# Substitutions at a nanobody interface with a DUF6884 protein

The target is a DUF6884 domain-containing protein from Candidatus Methanofastidiosa, and the sequence used may represent a single domain. The nanobody is modelled against a mostly helical site, where hydrophobic side chains lie among acidic and basic ones. All structures and changes in binding described here are computed predictions, not laboratory measurements.

Target sequence: MKVLLATACGAKKNKGKMPAIDLYKSSRIKAVYNRKNGADFAVLSAKYGLLYPDRIIKDYEQVLDSRGMHKLMPQVIEFIDKYELIVFFKGGSREEYRELIKQASEAINKPLILIGNRNQEDIGKIEELLLKCTKGDLEKIDEIAPSIETYNLP

Starting nanobody sequence: DVQLVESGGGSVQAGGSLRLSCAASGRTSSIETMAWFRQAPGKEREFVVAIILDDGTTSYADSVKGRFTISVDNAKDTVYLQMNSLKPEDTAVYYCAAIAPSSSRSKVYFYWGLGTQVTVSS

Structure prediction before any mutation:
């Protein structure tokens, strides 16, 4: 099963042009990235939408809201359409990010798993979750961690 | 509310062309993005193309780049999809969609048409 692991960007950024994974000072983003366990990984940016970790981008200041969401929606939908299942770590970020991924997933009926209610909560469960997901074993997925929410699962 | 009505679907031989239209009515001034999706038999709905109305930015799925072109009329309440070099795998119901900001900071509205059938025979 082709799985994407993603999480939201952070407010604090290093200055200049660099890979997306290095732009954000957030320890959450790197902690999630380090647990991708062979899955593809993306950061959900308020400015660019979903970005692969090696994408070179310049620092920016932008807050995600409904106007930003409608402009990013096509890019996010097109990006996730390439995957069979999306795992999004939602802890430590504003609700606009998880709602953007949820509405994008709904538009194409894409299976979606949300995990983490607070910054780094249940982050240690991501590798176990991804192991089951990549094998197509979606039974009792919600038992892996209490923060798990599931949408559009087969 | 926003209502979307697609037209222009039909049957065509491979290599042929079709032009789809999507007319928006109701509170159309709230619409800021228009898109086309499609759903083939036995498959989930997939993204085809979108246009952001205020700046004209477009995005195309890789499977249609170079063959399909989205455009809008001057009033920005009708969206067109020009489909050239059609292939049997383009056979699907094509849905028009509109995306509008909501009063909630964390949600947008999606509006969907009922779809128009495109059939491409080999």
């Amino acid at each position: 099963m082709k799985v994407l692991l993603a999480t939201a960007c952070g407010a604090k950024k290093n200055k200049g042009k660099m890979p997306a994974i290095d732009l954000y000072k957030s320890s959450r983003i790197k902690a999630v990235y380090n647990r991708k366990n062979g899955a593809d990984f993306a950061v959900l940016s308020a400015k660019y939408g979903l970005l692969y970790p090696d994408r070179i981008i310049k620092d920016y200041e932008q807050v995600l809201d409904s106007r930003g969401m409608h402009k990013l929606m096509p890019q996010v939908i097109e990006f996730i359409d390439k995957y069979e299942l999306i795992v999004f770590f939602k802890g430590g970020s504003r609700e606009e990010y998880r709602e953007l991924i949820k509405q994008a997933s709904e538009a194409i009926n894409k299976p979606l798993i949300l995990i983490g209610n607070r910054n780094q909560e249940d982050i240690g469960k991501i590798e176990e979750l991804l192991l089951k997901c990549t094998k197509g074993d979606l039974e009792k997925i919600d038992e892996i961690a209490p923060s798990i929410e599931t949408y559009n699962l087969p | 509310d926003v209502q979307l009505v697609e037209s222009g679907g039909g049957s065509v031989q491979a290599g042929g062309s079709l032009r789809l239209s999507c007319a928006a009515s109701g509170r159309t001034s709230s619409i800021e993005t228009m898109a086309w999706f499609r759903q083939a038999p036995g498959k989930e709905r997939e993204f085809v193309v979108a246009i952001i109305l205020d700046d004209g930015t477009t995005s195309y799925a890789d499977s249609v780049k170079g063959r399909f072109t989205i455009s809008v009329d001057n009033a920005k309440d009708t969206v067109y999809l020009q489909m050239n070099s059609l292939k049997p795998e383009d056979t699907a119901v094509y849905y028009c969609a509109a995306i509008a900001p909501s009063s909630s900071r964390s949600k947008v509205y999606f509006y969907w048409g009922l779809g128009t059938q495109v059939t491409v025979s080999s």

Numbering is sequential along each chain and follows no antibody scheme. Every substitution is in the binder, and each mutant is built from and compared with the current lead, initially the starting nanobody.

In the starting complex, binder framework residues Phe37 and Phe47 meet at target Ile77. The binder's CDR1 and CDR2 loops face the stretch from target Arg67 to Pro74, while CDR3 extends across target Ser66, Met73, Glu96 and Ala107.

## CDR1 and CDR2 beside target Pro74

With Thr33 changed to Phe and Ala50 to Leu, the binder is predicted to bind the target far less readily. Binder Ala50 originally rests on target Pro74, and binder Thr33 grazes target His70 and Pro74. The mutant cannot be placed reliably, so its contacts are unknown. Two larger side chains may crowd this close approach, and neither is kept.

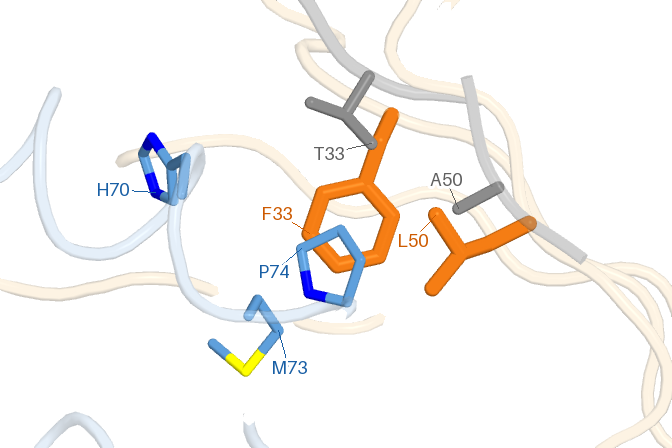
Thr33 to Phe and Ala50 to Leu, with old side chains in gray, new ones in orange, and target His70, Met73 and Pro74 in blue. Each close-up shows one of several predicted models, with close polar atoms joined by dashes; the text goes by what most predictions agree on, which may be fewer bonds.

## CDR3 and the charged rim

Ser104 to Thr, when placed in the current lead, leaves predicted binding about where it was. Either side chain only brushes target Ser66, so the added methyl group appears to find nothing to pack against. Serine stays.

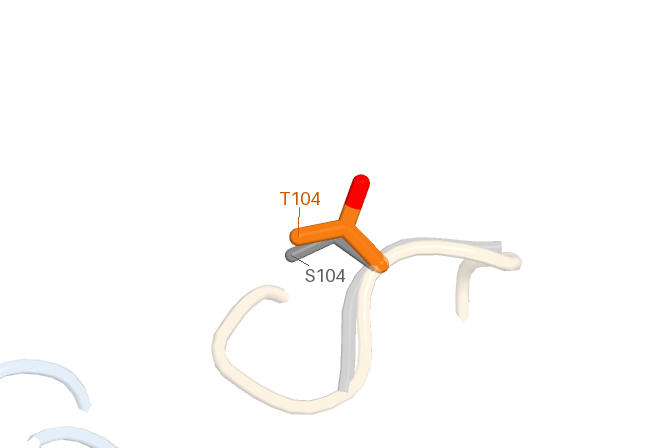
Ser104 to Thr, with no target residue near enough to be drawn.

If the binder is given Asp54 to Glu, Arg105 to Gly, Ser106 to Thr and Tyr109 to Ile, it is expected to bind better. Binder Asp54 forms a salt bridge with target Lys71, and the longer glutamate also reaches target Arg67. Binder Gly105 keeps the backbone hydrogen bond to target Ser66, while shedding both arginine's salt bridge to target Glu96 and its proximity to the like-charged target Arg94.

Binder Thr106 still lies against target Glu95 and Glu96, but lacks serine's hydrogen bond to the former and its packing on target Glu99. Binder Ile109 skims target Gln103, where tyrosine has no steady contact. Better charge pairing may explain the gain, although no single substitution can be credited. This mutant becomes the current lead.

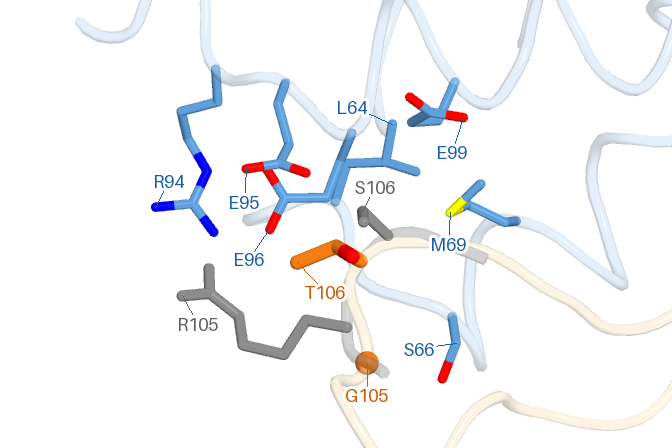
Ser106 to Thr and Arg105 to Gly, shown with target residues including Ser66, Arg94, Glu95 and Glu96.

Carrying Lys107 to Ser and Val108 to Trp, the binder is predicted to engage the target much less readily. Binder Lys107 lies against target Glu99, whereas serine makes only glancing contact with target Gln103. Binder Trp108 retains valine's packing on target Ser66, Met69 and His70 and adds Met73, but binder Phe47 and Ile99 lose contact with target Pro74 and His70, respectively. The bulky indole may displace its neighbors, and removing lysine from an acidic patch may also cost something. The lead is unchanged.

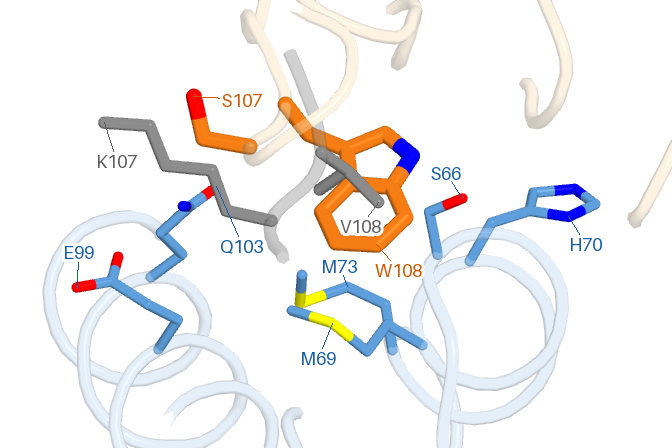
Val108 to Trp and Lys107 to Ser, with target Ser66, Met69, His70, Met73, Glu99 and Gln103.

Gly105 to His and Phe110 to His together shift predicted binding sharply for the worse. In the lead, binder Gly105 hydrogen bonds to the backbone of target Ser66, and binder Phe110 covers target Met73 and Ala107. No dependable arrangement emerges for the mutant, which is set aside. A polar imidazole may suit that hydrophobic patch poorly, but the effects of the two histidines cannot be separated.

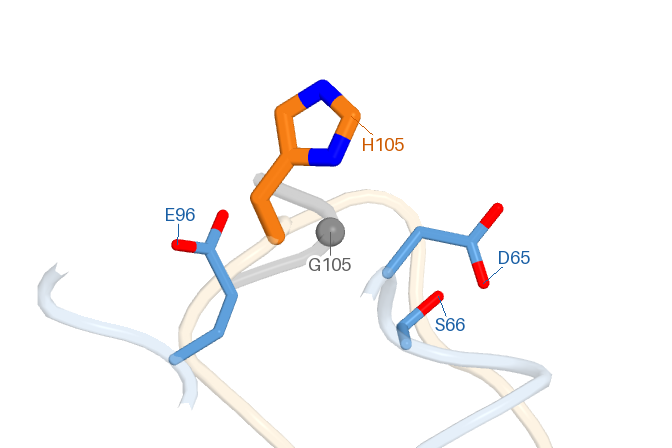
Gly105 to His, with target Asp65, Ser66 and Glu96.

Given Gly105 to Leu alone, the binder is expected to bind worse. The backbone hydrogen bond to target Ser66 survives, and binder Ser59 even gains a hydrogen bond to target Glu78, so the contacts do not explain the decline. Glycine, which is retained, may allow a loop conformation that is less comfortable with a side chain.

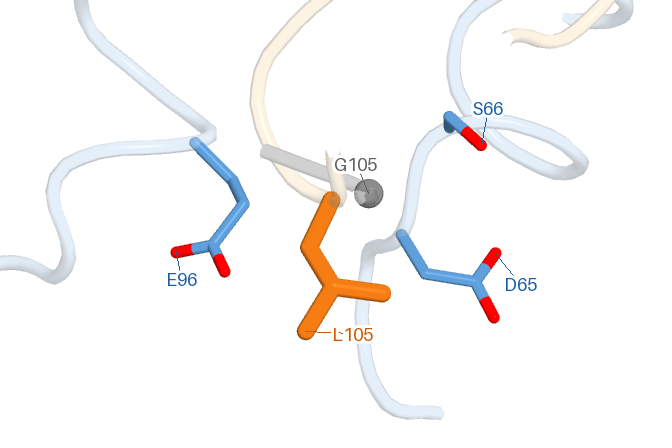
Gly105 to Leu, with target Asp65, Ser66 and Glu96.

With Ala100 changed to Val, the binder is predicted to bind much as before. Neither residue makes lasting contact with the target, consistent with a position that can absorb a little extra bulk. The lead keeps alanine.

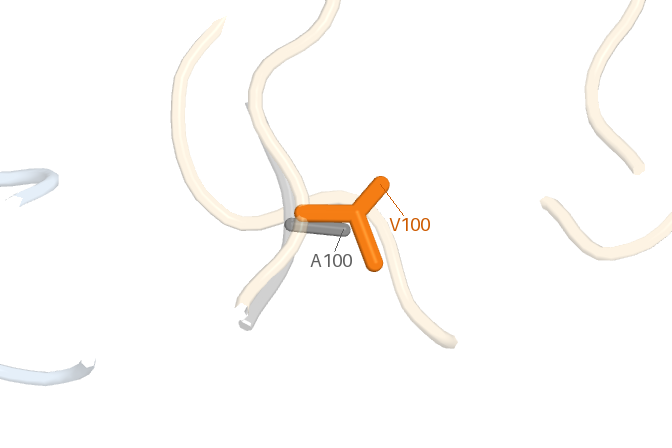
Ala100 to Val, with no target residue close enough to show.

## Polar contacts around target His70 and Glu95

Thr33 to Ser and Ser102 to Arg, introduced into the current lead, cause a large unfavorable shift in modelled binding. In this lead, binder Thr33 hydrogen bonds to both the backbone and side chain of target His70, whereas serine merely grazes target Pro74. Binder Arg102 gives up a light touch on target Ser66 and finds no steady partner. Farther away, binder Phe37 and Arg45 lose their contacts with target Ala107. Threonine's methyl group may help orient its hydroxyl, although the arginine could also be responsible. Neither substitution is kept.

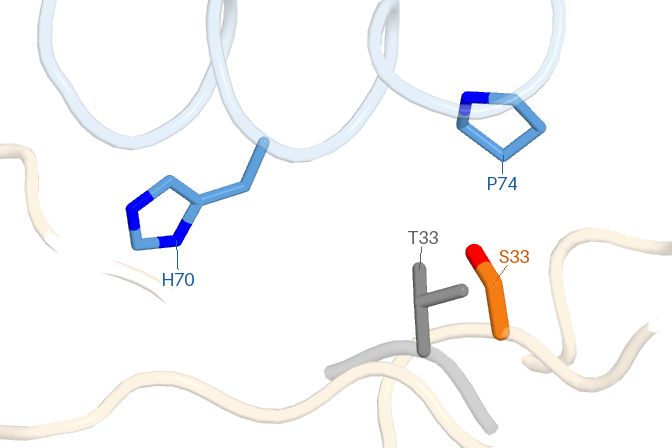
Thr33 to Ser, with target His70 and Pro74.

If Thr106 is returned to Ser, the binder is expected to bind about the same. Serine regains the hydrogen bond to target Glu95, and both residues sit against target Glu95 and Glu96. That bond may add little because water competes for the same groups. Threonine remains.

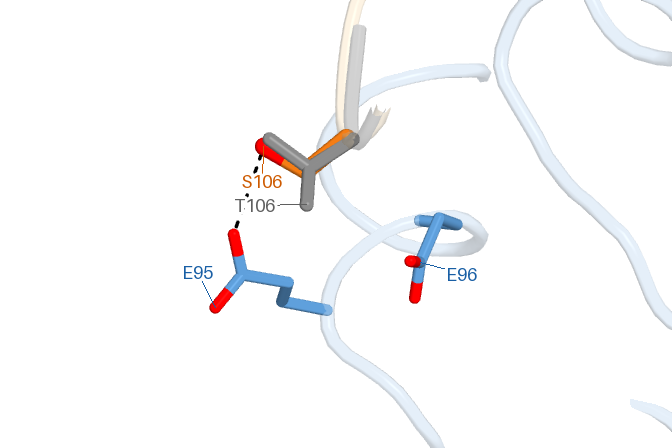
Thr106 to Ser, with target Glu95 and Glu96.

## CDR2 along the target helix

Bearing Ile52 to Val, Glu54 to Asp, Ser59 to Gly and Gly105 to Ser, the binder is predicted to bind less readily. Binder Val52 preserves the packing on target Lys71, but the shorter Asp54 loses the salt bridges to target Arg67 and Lys71. Binder Gly59 drops a faint contact with target Pro74, while binder Ser105 keeps its backbone bond and adds a hydrogen bond to target Glu96. The lost salt bridges and the loss of glycine at binder position 105 are both plausible causes. The lead stands.

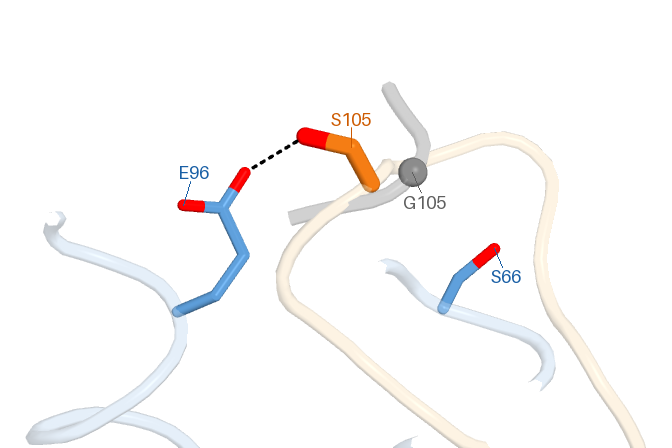
Gly105 to Ser, with target Ser66 and Glu96.

Ser59 to Leu, when placed in the current lead, shifts predicted binding favorably. Serine scarcely reaches target Pro74 and Glu78, whereas leucine settles against target Pro74 and Gln75. Binder Phe110 also gains contact with target Ile77. The larger aliphatic side chain probably helps by burying more of the nonpolar proline ring. This mutant becomes the current lead.

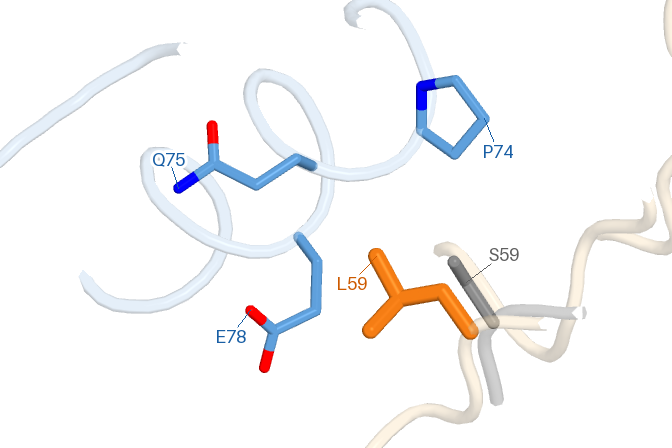
Ser59 to Leu, with target Pro74, Gln75 and Glu78.

## The hydrophobic center

If the binder is given Phe110 to Leu, it is expected to bind far worse. The aromatic ring spans target Met73, Ile77 and Ala107, while leucine reaches only Ala107. Hydrogen bonds from binder Thr33 to target His70 and from binder Glu44 to target Asn109 disappear as well. Hydrophobicity alone thus seems insufficient, and the breadth of the ring may help seat the whole interface. Phenylalanine is retained.

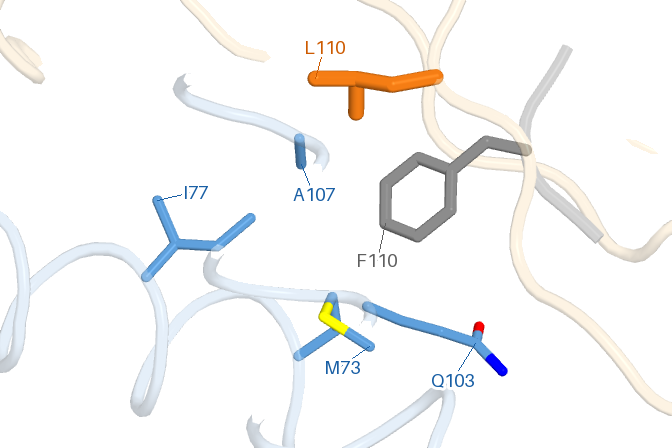
Phe110 to Leu, with target Met73, Ile77, Gln103 and Ala107.

With Ile52 to Asp, Leu59 to Ser, Ala100 to Gly and Val108 to Ile, the binder is predicted to bind far less readily. In the lead, binder Ile52 leans on target Lys71, binder Leu59 on target Pro74 and Gln75, and binder Val108 on target Met69 and His70. Binder Ala100 has no steady partner. The mutant's placement is too uncertain to reveal new contacts. Removing leucine reverses a substitution that helps alone, but the share of the others is unknown. None is carried forward.

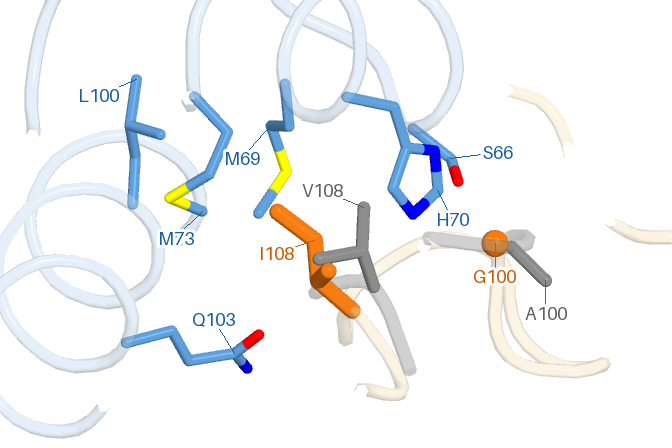
Val108 to Ile and Ala100 to Gly, shown with target residues including Met69, His70, Met73 and Gln103.

Glu32 to Trp, Ile52 to Val, Ile99 to Pro and Val108 to Ala together weaken computed binding greatly. Binder Trp32 trades a hydrogen bond to target His70 for wider packing that takes in target Ser66 and Arg67. Binder Val52 and Pro99 keep their predecessors' partners, but binder Ala108 no longer reaches target Met69. The backbone bond between binder Gly105 and target Ser66 is also lost. Proline and the smaller alanine may reshape CDR3, though no cause is isolated. The lead is unchanged.

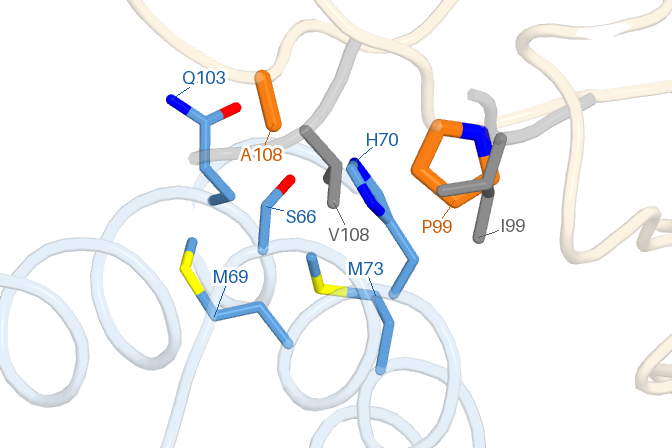
Val108 to Ala and Ile99 to Pro, with target Ser66, Met69, His70, Met73 and Gln103.

Given Glu32 to Trp, Pro101 to Tyr, Gly105 to Val and Phe110 to Ile, the binder is expected to bind much worse. Binder Trp32 again lacks the hydrogen bond to target His70, and binder Tyr101, like proline, only brushes target Ser66. Binder Val105 loses the backbone bond to that serine, and binder Ile110 has just marginal contact with target Gln103 and Ala107. The whole nanobody shifts on the target. This fits a need for the aromatic ring, although the other substitutions may contribute, and the mutant is discarded.

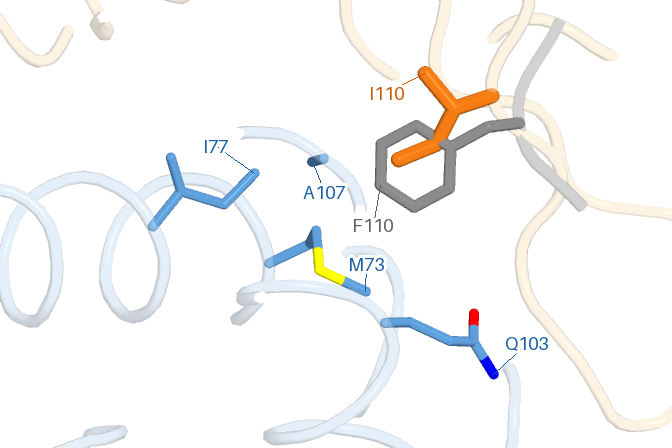
Phe110 to Ile, with target Met73, Ile77, Gln103 and Ala107.

## Loop contacts near target Glu95 and Ser66

With Thr106 changed to Asp, the binder is predicted to bind essentially as before. Packing on target Glu95 and Glu96 gives way to a negative charge near Glu95, while binder Pro101 gains contact with target Ser66. Solvent may screen the repulsion, or the new contact may offset it. The lead keeps threonine.

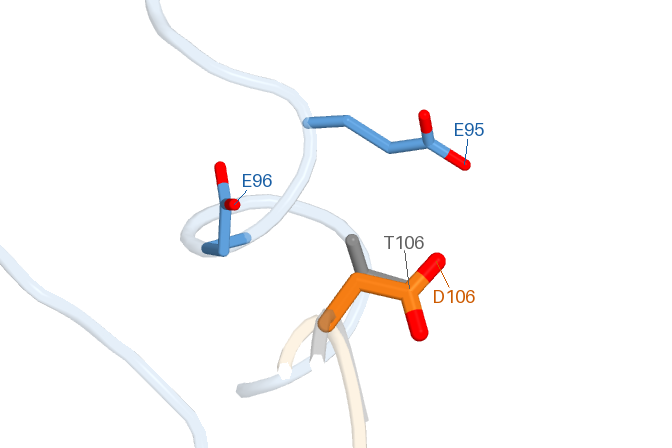
Thr106 to Asp, with target Glu95 and Glu96.

Glu32 to Gly and Ser102 to Thr, when placed in the current lead, shift modelled binding favorably. Binder Gly32 gives up glutamate's hydrogen bond and nearly all its packing with target His70. However, binder Thr102 forms a backbone hydrogen bond to target Ser66, which serine only grazes in the lead, and binder Pro101 now lies against target Ser66, Arg67 and His70. Removing the glutamate may let CDR3 settle closer, but neither substitution is tested alone. Both are carried forward.

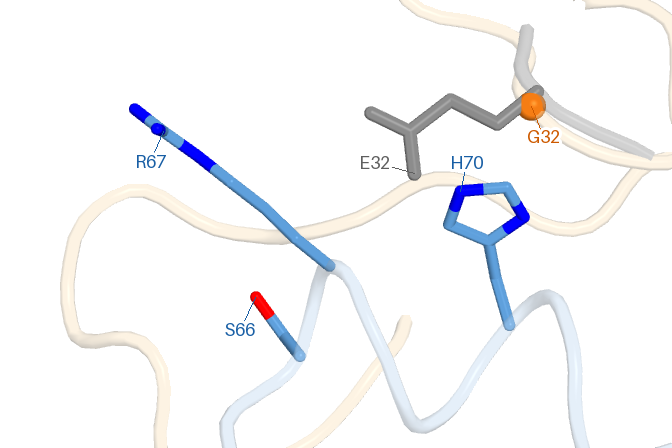
Glu32 to Gly, with target Ser66, Arg67 and His70.

## The interface as a whole

This last mutant is the best design overall and is predicted to bind far better than the starting nanobody. It carries Glu32 to Gly, Asp54 to Glu, Ser59 to Leu, Ser102 to Thr, Arg105 to Gly, Ser106 to Thr and Tyr109 to Ile.

Final nanobody sequence: DVQLVESGGGSVQAGGSLRLSCAASGRTSSIGTMAWFRQAPGKEREFVVAIILEDGTTLYADSVKGRFTISVDNAKDTVYLQMNSLKPEDTAVYYCAAIAPTSSGTKVIFYWGLGTQVTVSS

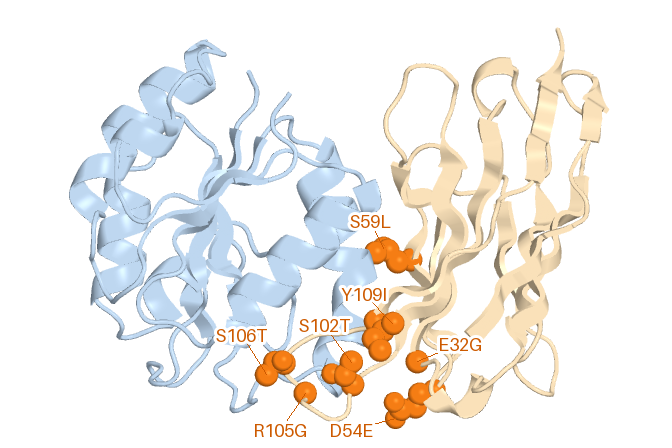
The final complex, with the target in pale blue, the binder in pale orange, and side chains that differ from the start as orange spheres.

The predictions favor a binder that covers the target's nonpolar helical surface with closely fitted side chains. The clearest evidence, from single substitutions, supports binder Phe110 over target Met73, Ile77 and Ala107, binder Leu59 against target Pro74 and Gln75, and binder Gly105 beside the backbone of target Ser66. Binder Phe37, Phe47 and Trp112 extend the hydrophobic surface, although they are never varied.

Less directly, the combined mutants favor binder Thr33 for hydrogen bonding to target His70, binder Glu54 for pairing with target Lys71, and binder Gly32 together with Thr102. They also support keeping the aliphatic binder residues Ala50, Ile52, Ile99 and Val108. Binder positions 100, 104 and 106 tolerate the single substitutions tried but gain nothing from them. The predictions argue against replacing the binder's phenyl ring at 110, adding a bulky side chain at 105 and, more tentatively, enlarging the residues at 33, 50 or 108.